User: How can a small helical binder cover a surface where greasy side chains lie among charges and backbone groups that need hydrogen-bond partners? The target is UPF0102 protein RUM_08570, from Bacillota.

Target sequence: MTIGKLGEIAVREYLVQQGCFVVQCNYHAAGGHHEEIDIIACDGKHLIFTEVKSRKEGAMVAAQLALTPQKRRRVLLCAQRFLMNHTSFACYQPRFDVACVTFRGRQVVGLEYYPNAFSLYDTAL

Starting binder: SEKERLRLKAEEYFSRFLKAVENGDAEEVEKLFAEIKEFVRENPENKFARGFLKIVKQMYRRFKAAQ

Structure prediction before any mutation:
């Protein structure tokens, strides 16, 4: 199991501990070769789309938190597809989060969670 | 593990509940809501189960209001 998969599990457990319900993992929009959304969760007010970044201890932190404008756009389009296919979530406010999981070998040694890491308006770039 | 088993069962329940709501299948919605409440009642110490039921109740209320 890769640190990418281990990181997704760790973030899923974190979100559950925070009182969220995990709606779906590894969502792919139909017909797309583009991005998937790592975790979709709900906290009763927001529909939360979380991107998980796994890294080894000692890697540069600031660069790992930034998603490229292209990646942000792909995530936003994928999330839009999910919302179109699941109208039951229309009343929930979309939120786009980033989680960074730090590994020493296969052991989680850090988890940083950033709510509202970007918004629908950030894709104007 | 028992935690993982409960989470997978809740995911299955939620998928069926969501589909029933989106299809307007009121009979299935009522059936699944009752089953989910019992599932959660059988697991009272699990934070996941409480969060799960909270979301399901919100969706159920919206569904009933739209009937």
């Amino acid at each position: 199991m890769t640190i990418g998969k281990l990181g997704e599990i760790a973030v899923r457990e974190y979100l559950v501990q925070q009182g969220c319900f995990v709606v779906q993992c590894n969502y792919h929009a139909a017909g797309g070769h583009h991005e998937e959304i790592d975790i979709i969760a709900c906290d009763g007010k927001h529909l939360i789309f979380t991107e998980v970044k796994s890294r080894k201890e000692g890697a540069m932190v600031a660069a790992q938190l930034a998603l490229t404008p292209q990646k942000r756009r792909r995530v936003l389009l994928c999330a839009q597809r999910f919302l179109m296919n699941h109208t039951s979530f229309a009343c929930y406010q979309p939120r786009f989060d980033v989680a960074c999981v730090t590994f020493r070998g296969r052991q989680v040694v850090g988890l940083e969670y950033y709510p509202n890491a970007f918004s629908l308006y950030d894709t104007a770039l | 593990s028992e935690k993982e088993r409960l989470r997978l069962k809740a995911e299955e329940y939620f998928s069926r509940f969501l589909k029933a709501v989106e299809n307007g299948d009121a009979e299935e919605v009522e059936k699944l809501f009752a089953e989910i409440k019992e599932f959660v009642r059988e697991n009272p110490e699990n934070k996941f189960a409480r969060g799960f039921l909270k979301i399901v109740k919100q969706m159920y209320r919206r569904f009933k209001a739209a009937q």

Expert: It has to bury the nonpolar patches while compensating polar groups for the water they lose. In the starting design, helices 1 and 3 face the target's strands around F21, V23 and C42, and its loops around G44 and H86 to Y92. All structures and changes in binding described here are computed, and none has been checked by experiment.

User: What does L18E do in the binder's helix 1?

Expert: It makes the binder far more likely to bind, by the model, and this becomes the best design so far. L18 rests against the target's H86 and F89, whereas E18 lies against H86 and S88 and hydrogen-bonds to them. A carboxylate probably suits this polar part of the loop. Elsewhere, the binder's K3 gains a salt bridge to target E13, while its E22 and K54 bond to the target backbone at S88 and D43, respectively.

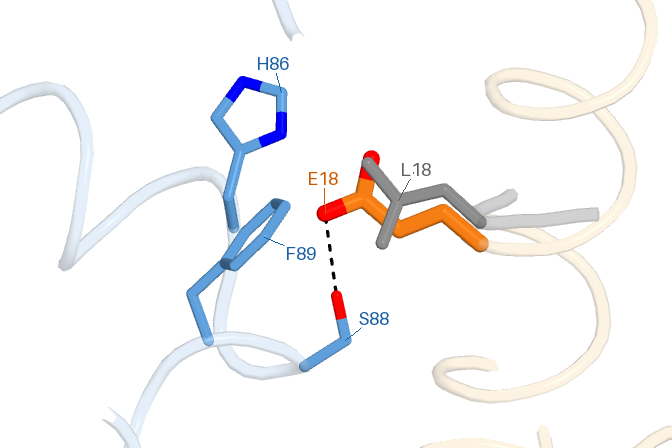
L18E beside H86, S88 and F89, with the old side chain gray, the new one orange and target residues blue. In every panel, a dashed line is a polar contact in that particular model; some don't hold up in repeat predictions, and the text doesn't count them.

User: Keeping E18, what about Q58R in helix 3?

Expert: The model rates this mutant far less likely to bind. Q58 hydrogen-bonds to the target's G44 backbone and to Y92, and with arginine no reliable pose emerges. The short, neutral amide may link those loops in a way that a longer, charged group cannot.

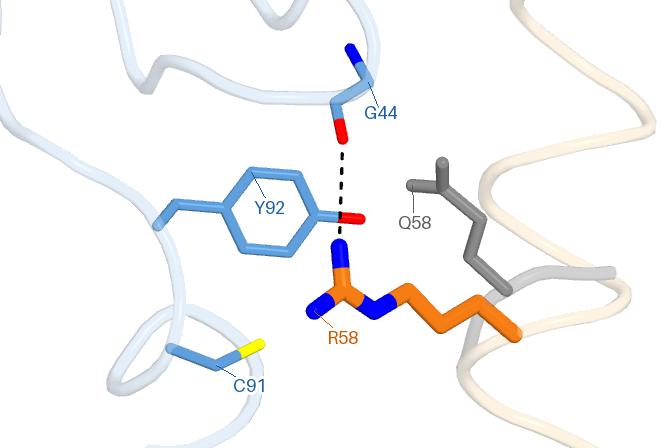
Q58R near target G44, C91 and Y92.

User: And with a neighboring substitution, Q58R/M59F?

Expert: Binding is again predicted to be far less likely than for the best design so far. The pair replaces both the amide at 58 and a flexible methionine lying against target S88 and F89. The new contacts are uncertain, and since Q58R is already costly alone, the phenylalanine's effect is unknown.

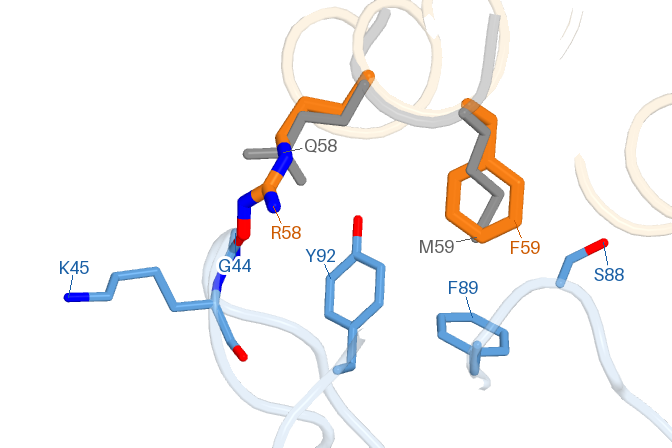
Q58R/M59F among target G44, S88, F89 and Y92.

User: How does R62F fare, further along helix 3?

Expert: It is far less likely to bind, by the model. R62 leans on the target's C91 and Y92 and hydrogen-bonds to the tyrosine. Phenylalanine cannot supply that polar interaction, which may matter, although the mutant has no dependable structure to inspect.

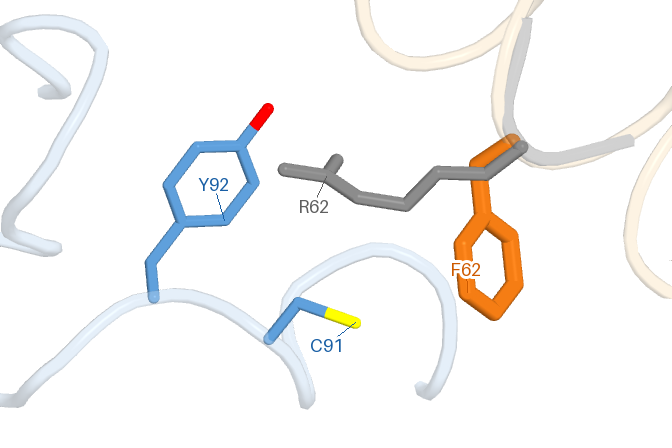
R62F laid onto the earlier design's pose, beside target C91 and Y92.

User: What happens with Q58Y/R62L?

Expert: The modelled likelihood of binding falls sharply. Both original side chains hydrogen-bond to target Y92, and Q58 also reaches the G44 backbone. A bulky ring and a nonpolar leucine probably cannot reproduce that arrangement, but the complex is unresolved and neither substitution can be singled out.

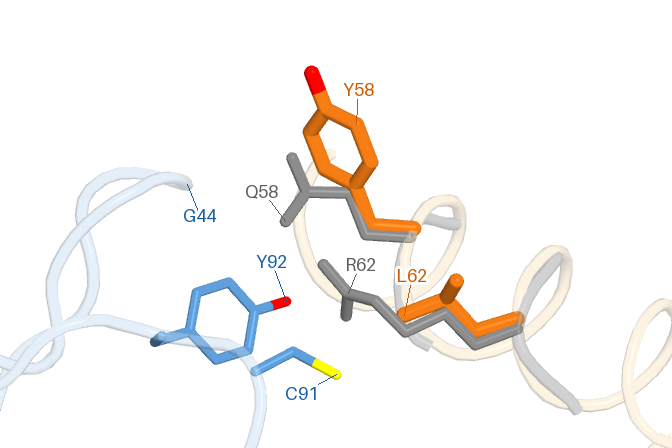
Q58Y/R62L overlaid on the earlier pose, with target G44, C91 and Y92.

User: What about E18F/I55K, which alters both helices?

Expert: By the model, this pair is much less likely to bind. Phenylalanine cannot make E18's hydrogen bonds, and lysine brings a charge to where I55 nestles against target F21 and C42. Either mismatch could contribute, and the prediction does not settle where the new side chains go.

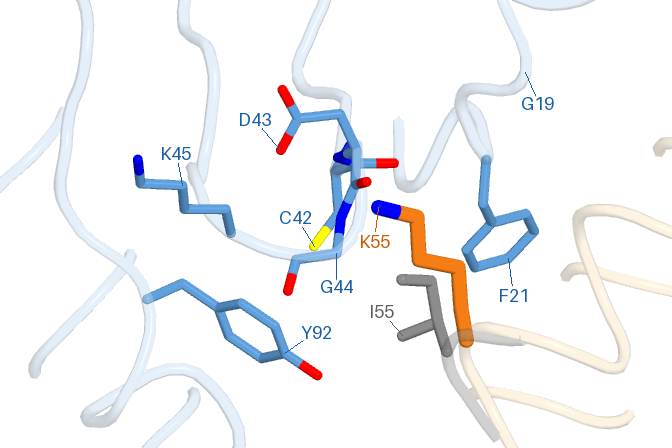
I55K laid onto the earlier pose, near target F21, C42 and D43.

User: And smaller residues at those positions, E18S/I55V?

Expert: This mutant also comes out far less likely to bind. V55 retains the contacts with target F21 and C42, but S18 only grazes S88 and no longer reaches H86. The binder's E22 picks up a hydrogen bond to S88. Lost reach at 18 is a plausible cause, though the smaller valine may share the cost.

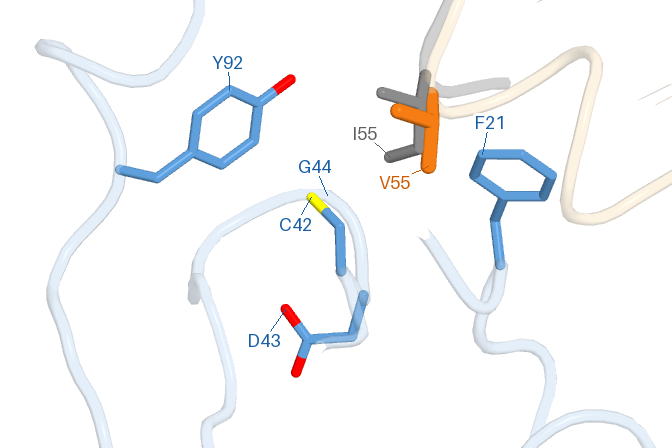
I55V with target F21, C42 and Y92.

User: What does E22D/R62D do?

Expert: It leaves the binder far less likely to bind in the prediction, with no clear placement. E22, in helix 1, touches target H86 and hydrogen-bonds to the backbone of T87 and S88, which a shorter aspartate may struggle to reach. R62D also shortens the side chain beside target C91 and Y92 and reverses its charge, so E22D cannot be judged separately.

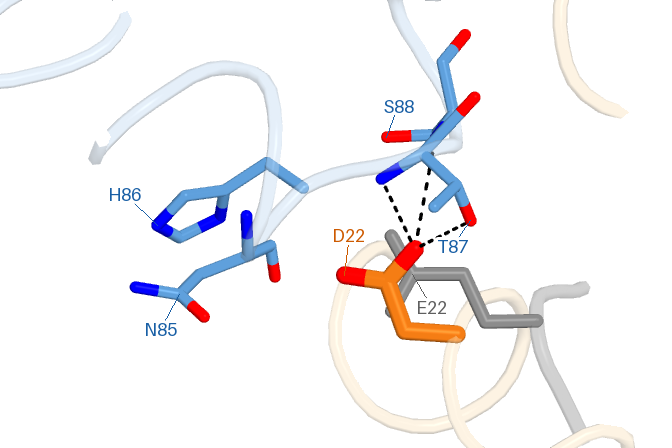
E22D beside target N85, H86, T87 and S88.

User: How about E18M/M59F?

Expert: The model makes binding much less likely. Methionine has roughly glutamate's length but lacks the carboxylate that bonds to target H86 and S88, while phenylalanine puts a rigid ring where M59 meets S88 and F89. Lost polarity and poor fit are both possible, with no trustworthy pose to distinguish them.

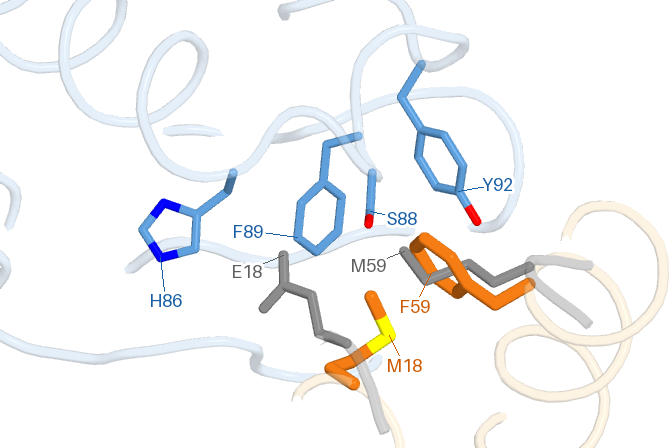
E18M/M59F near target H86, S88, F89 and Y92.

User: What does a larger ring in helix 3, F52W, give?

Expert: A mutant far less likely to bind, by the model. The binder's F52 sits against the target's F21, one aromatic residue on another. Tryptophan may be too bulky for that space, though its position cannot be predicted reliably.

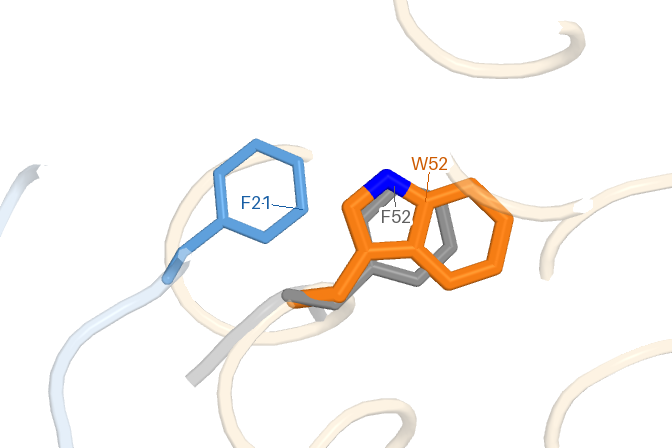
F52W next to target F21.

User: And E18D/E22K?

Expert: Predicted binding becomes far less likely. Both glutamates hydrogen-bond to the target's H86 to S88 loop, and this pair shortens one and reverses the charge of the other. The geometry is uncertain, but lysine cannot accept hydrogen bonds as E22 does, and aspartate may fall short.

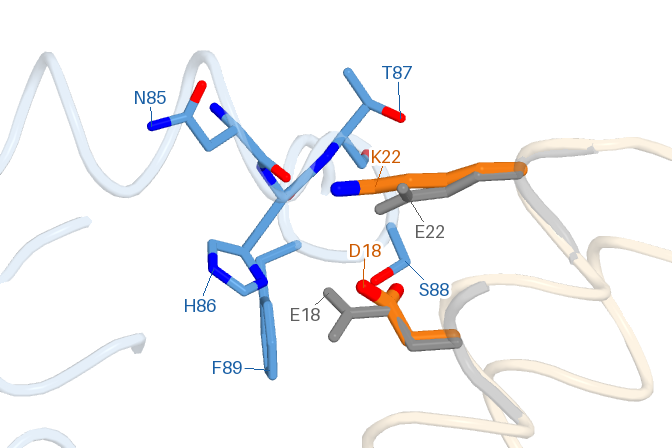
E18D/E22K overlaid on the earlier pose, along target N85 to F89.

User: What about E18A alone?

Expert: It is less likely to bind, by the model. Alanine merely brushes target S88, giving up the glutamate's hydrogen bonds and its contact with H86. The binder's E22 gains contact with S88, including a hydrogen bond, while I55 loses target F21. This single substitution suggests that glutamate contributes something beyond the removal of leucine.

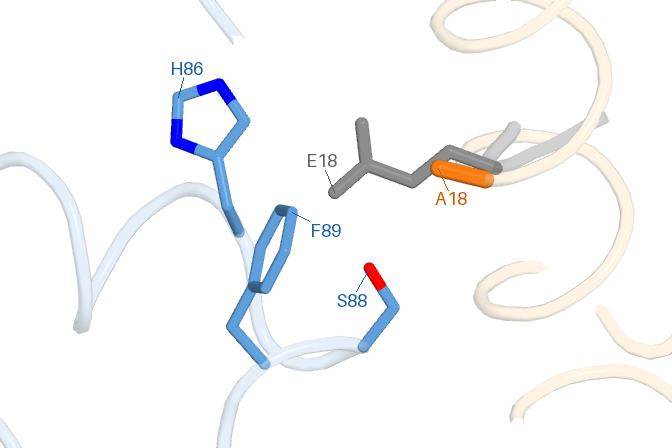
E18A beside target H86, S88 and F89.

User: How does R62D do by itself?

Expert: The model finds it far less likely to bind and offers no convincing pose. A short acid presumably cannot replace arginine's reach to target C91 and Y92. This substitution is therefore enough for a large drop even with the binder's E22 intact.

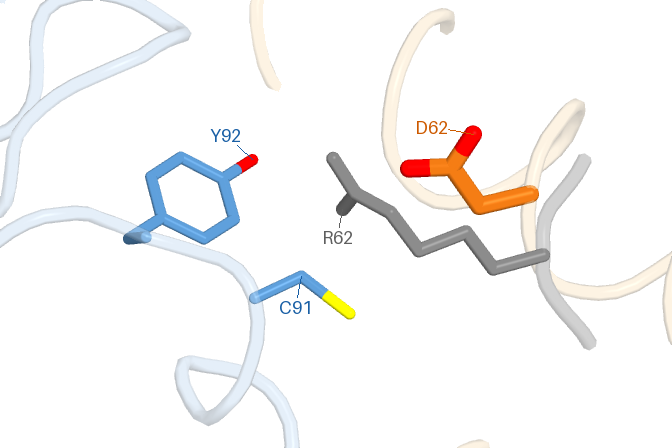
R62D beside target C91 and Y92.

User: What happens with R7F/E11Q, early in helix 1?

Expert: This mutant is more likely to bind, by the model, and becomes the best design so far. R7 sits near the target's like-charged R12, whereas F7 lies against R12 and V22. E11 hardly meets target V23, whereas Q11 rests on it and hydrogen-bonds to the V22 backbone. Relief of repulsion and a closer fit to the strand may both help, but their shares are unknown.

Other contacts shift too. The binder's E18 gains target F89 and loses its hydrogen bond to S88, E22 gains one to S88, and I55 parts from F21.

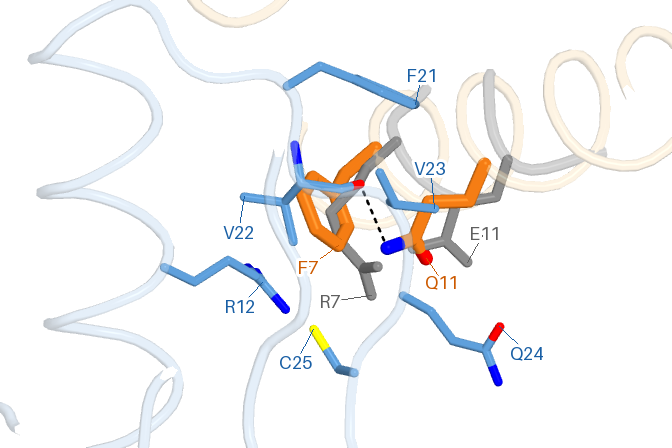
R7F/E11Q near target R12, V22 and V23.

User: Carrying F7, Q11 and E18 forward, what does Q11F/K47I do?

Expert: It makes binding far less likely, by the model. A phenylalanine side chain cannot keep Q11's bond to the target's V22 backbone. K47, in a binder loop, only skims target V16, so position 11 is the more obvious suspect, but without separate mutants or a credible pose that remains a guess.

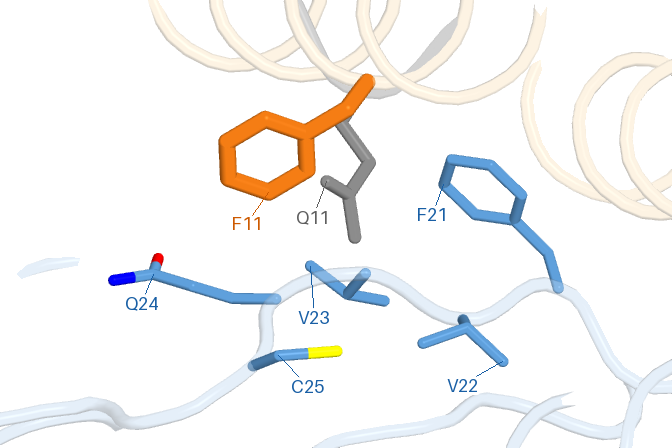
Q11F laid onto the earlier pose, along target F21 to C25.

User: And F14L, in the middle of helix 1?

Expert: The prediction is a design less likely to bind. F14 spans the target's F21, V23 and F89, and leucine loses V23. Nearby, the binder's F7 leaves target R12 and gains V23 and Q24, while Q11 moves its backbone bond from V22 to V23 and loses its packing there. The larger ring seems to fill this nonpolar patch better.

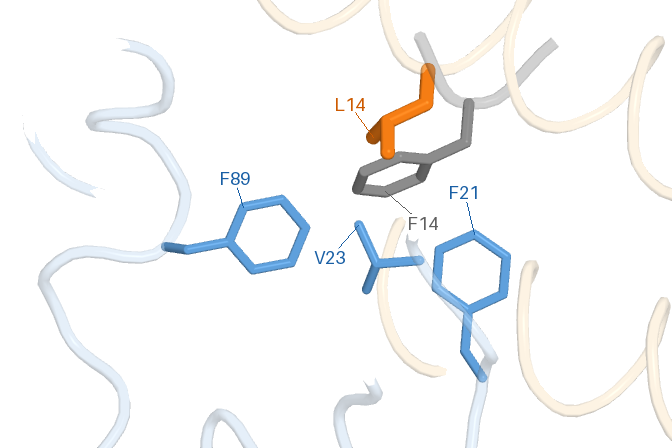
F14L among target F21, V23 and F89.

User: What about K54N in helix 3?

Expert: It is about as likely to bind, by the model, so the best design so far keeps lysine. K54 hydrogen-bonds to the target's D43 backbone, while N54 makes only glancing contact with D43 and G44. That bond apparently adds little, perhaps because water competes for it.

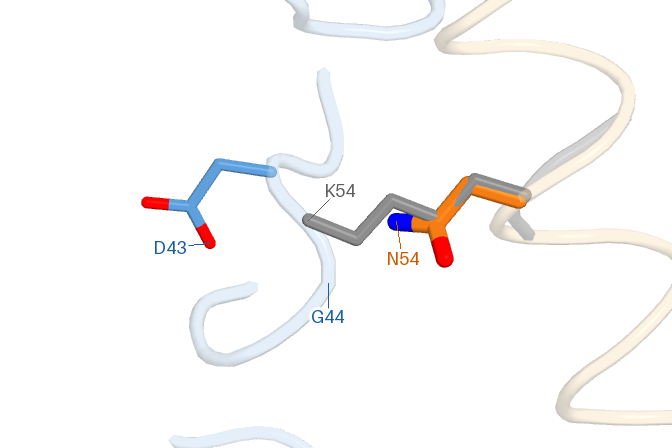
K54N near target D43 and G44.

User: How does E18L/Q58R compare?

Expert: It is far less likely to bind, according to the model. L18 still touches target H86 but loses the hydrogen bond, along with S88 and F89. R58 lies against Y92 and bonds to it, yet gives up G44. The binder's E22 gains a bond to H86 and I55 regains F21, while Q11 loses V23 and K54 its bond to D43. Arginine can evidently be accommodated here, so the lost polar links at 18 and 58 may matter more than its bulk.

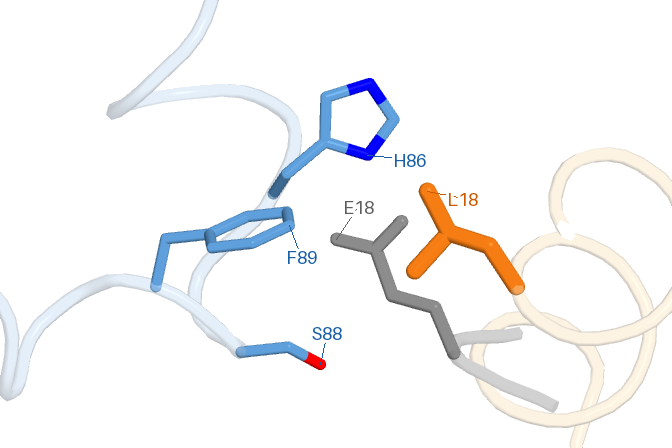
E18L beside target H86, S88 and F89.

User: Which design ranks highest overall?

Expert: The one carrying R7F/E11Q/L18E, which the model places confidently and rates far more likely to bind than the start.

Its sequence: SEKERLFLKAQEYFSRFEKAVENGDAEEVEKLFAEIKEFVRENPENKFARGFLKIVKQMYRRFKAAQ

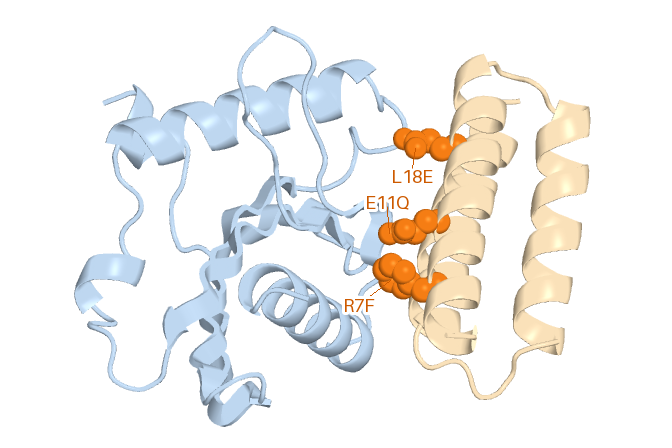
The whole complex, target pale blue and binder pale orange, with the R7F/E11Q/L18E side chains as orange spheres.

User: What does this target want from a binder?

Expert: The predictions favor a nonpolar center bordered by polar side chains of suitable reach. In the center, the binder's F14 and F52 meet target F21, with F48 on V16, I55 on C42 and M59 on F89. Phenylalanine is preferred over leucine at 14 and over tryptophan at 52.

At the borders, they favor glutamates at 18 and 22 for the target's H86 to S88 loop, glutamine at 58 between G44 and Y92, and arginine at 62 beside C91. The binder's F7 and Q11 together suit the target's V22 strand, while K3 and E4 pair with target E13 and R12. Position 54 tolerates asparagine.

The predictions argue against leucine or alanine at 18, arginine at 58, and phenylalanine or aspartate at 62. Positive charge at 7, 22 or 55 also looks best avoided, although that evidence comes only from paired substitutions.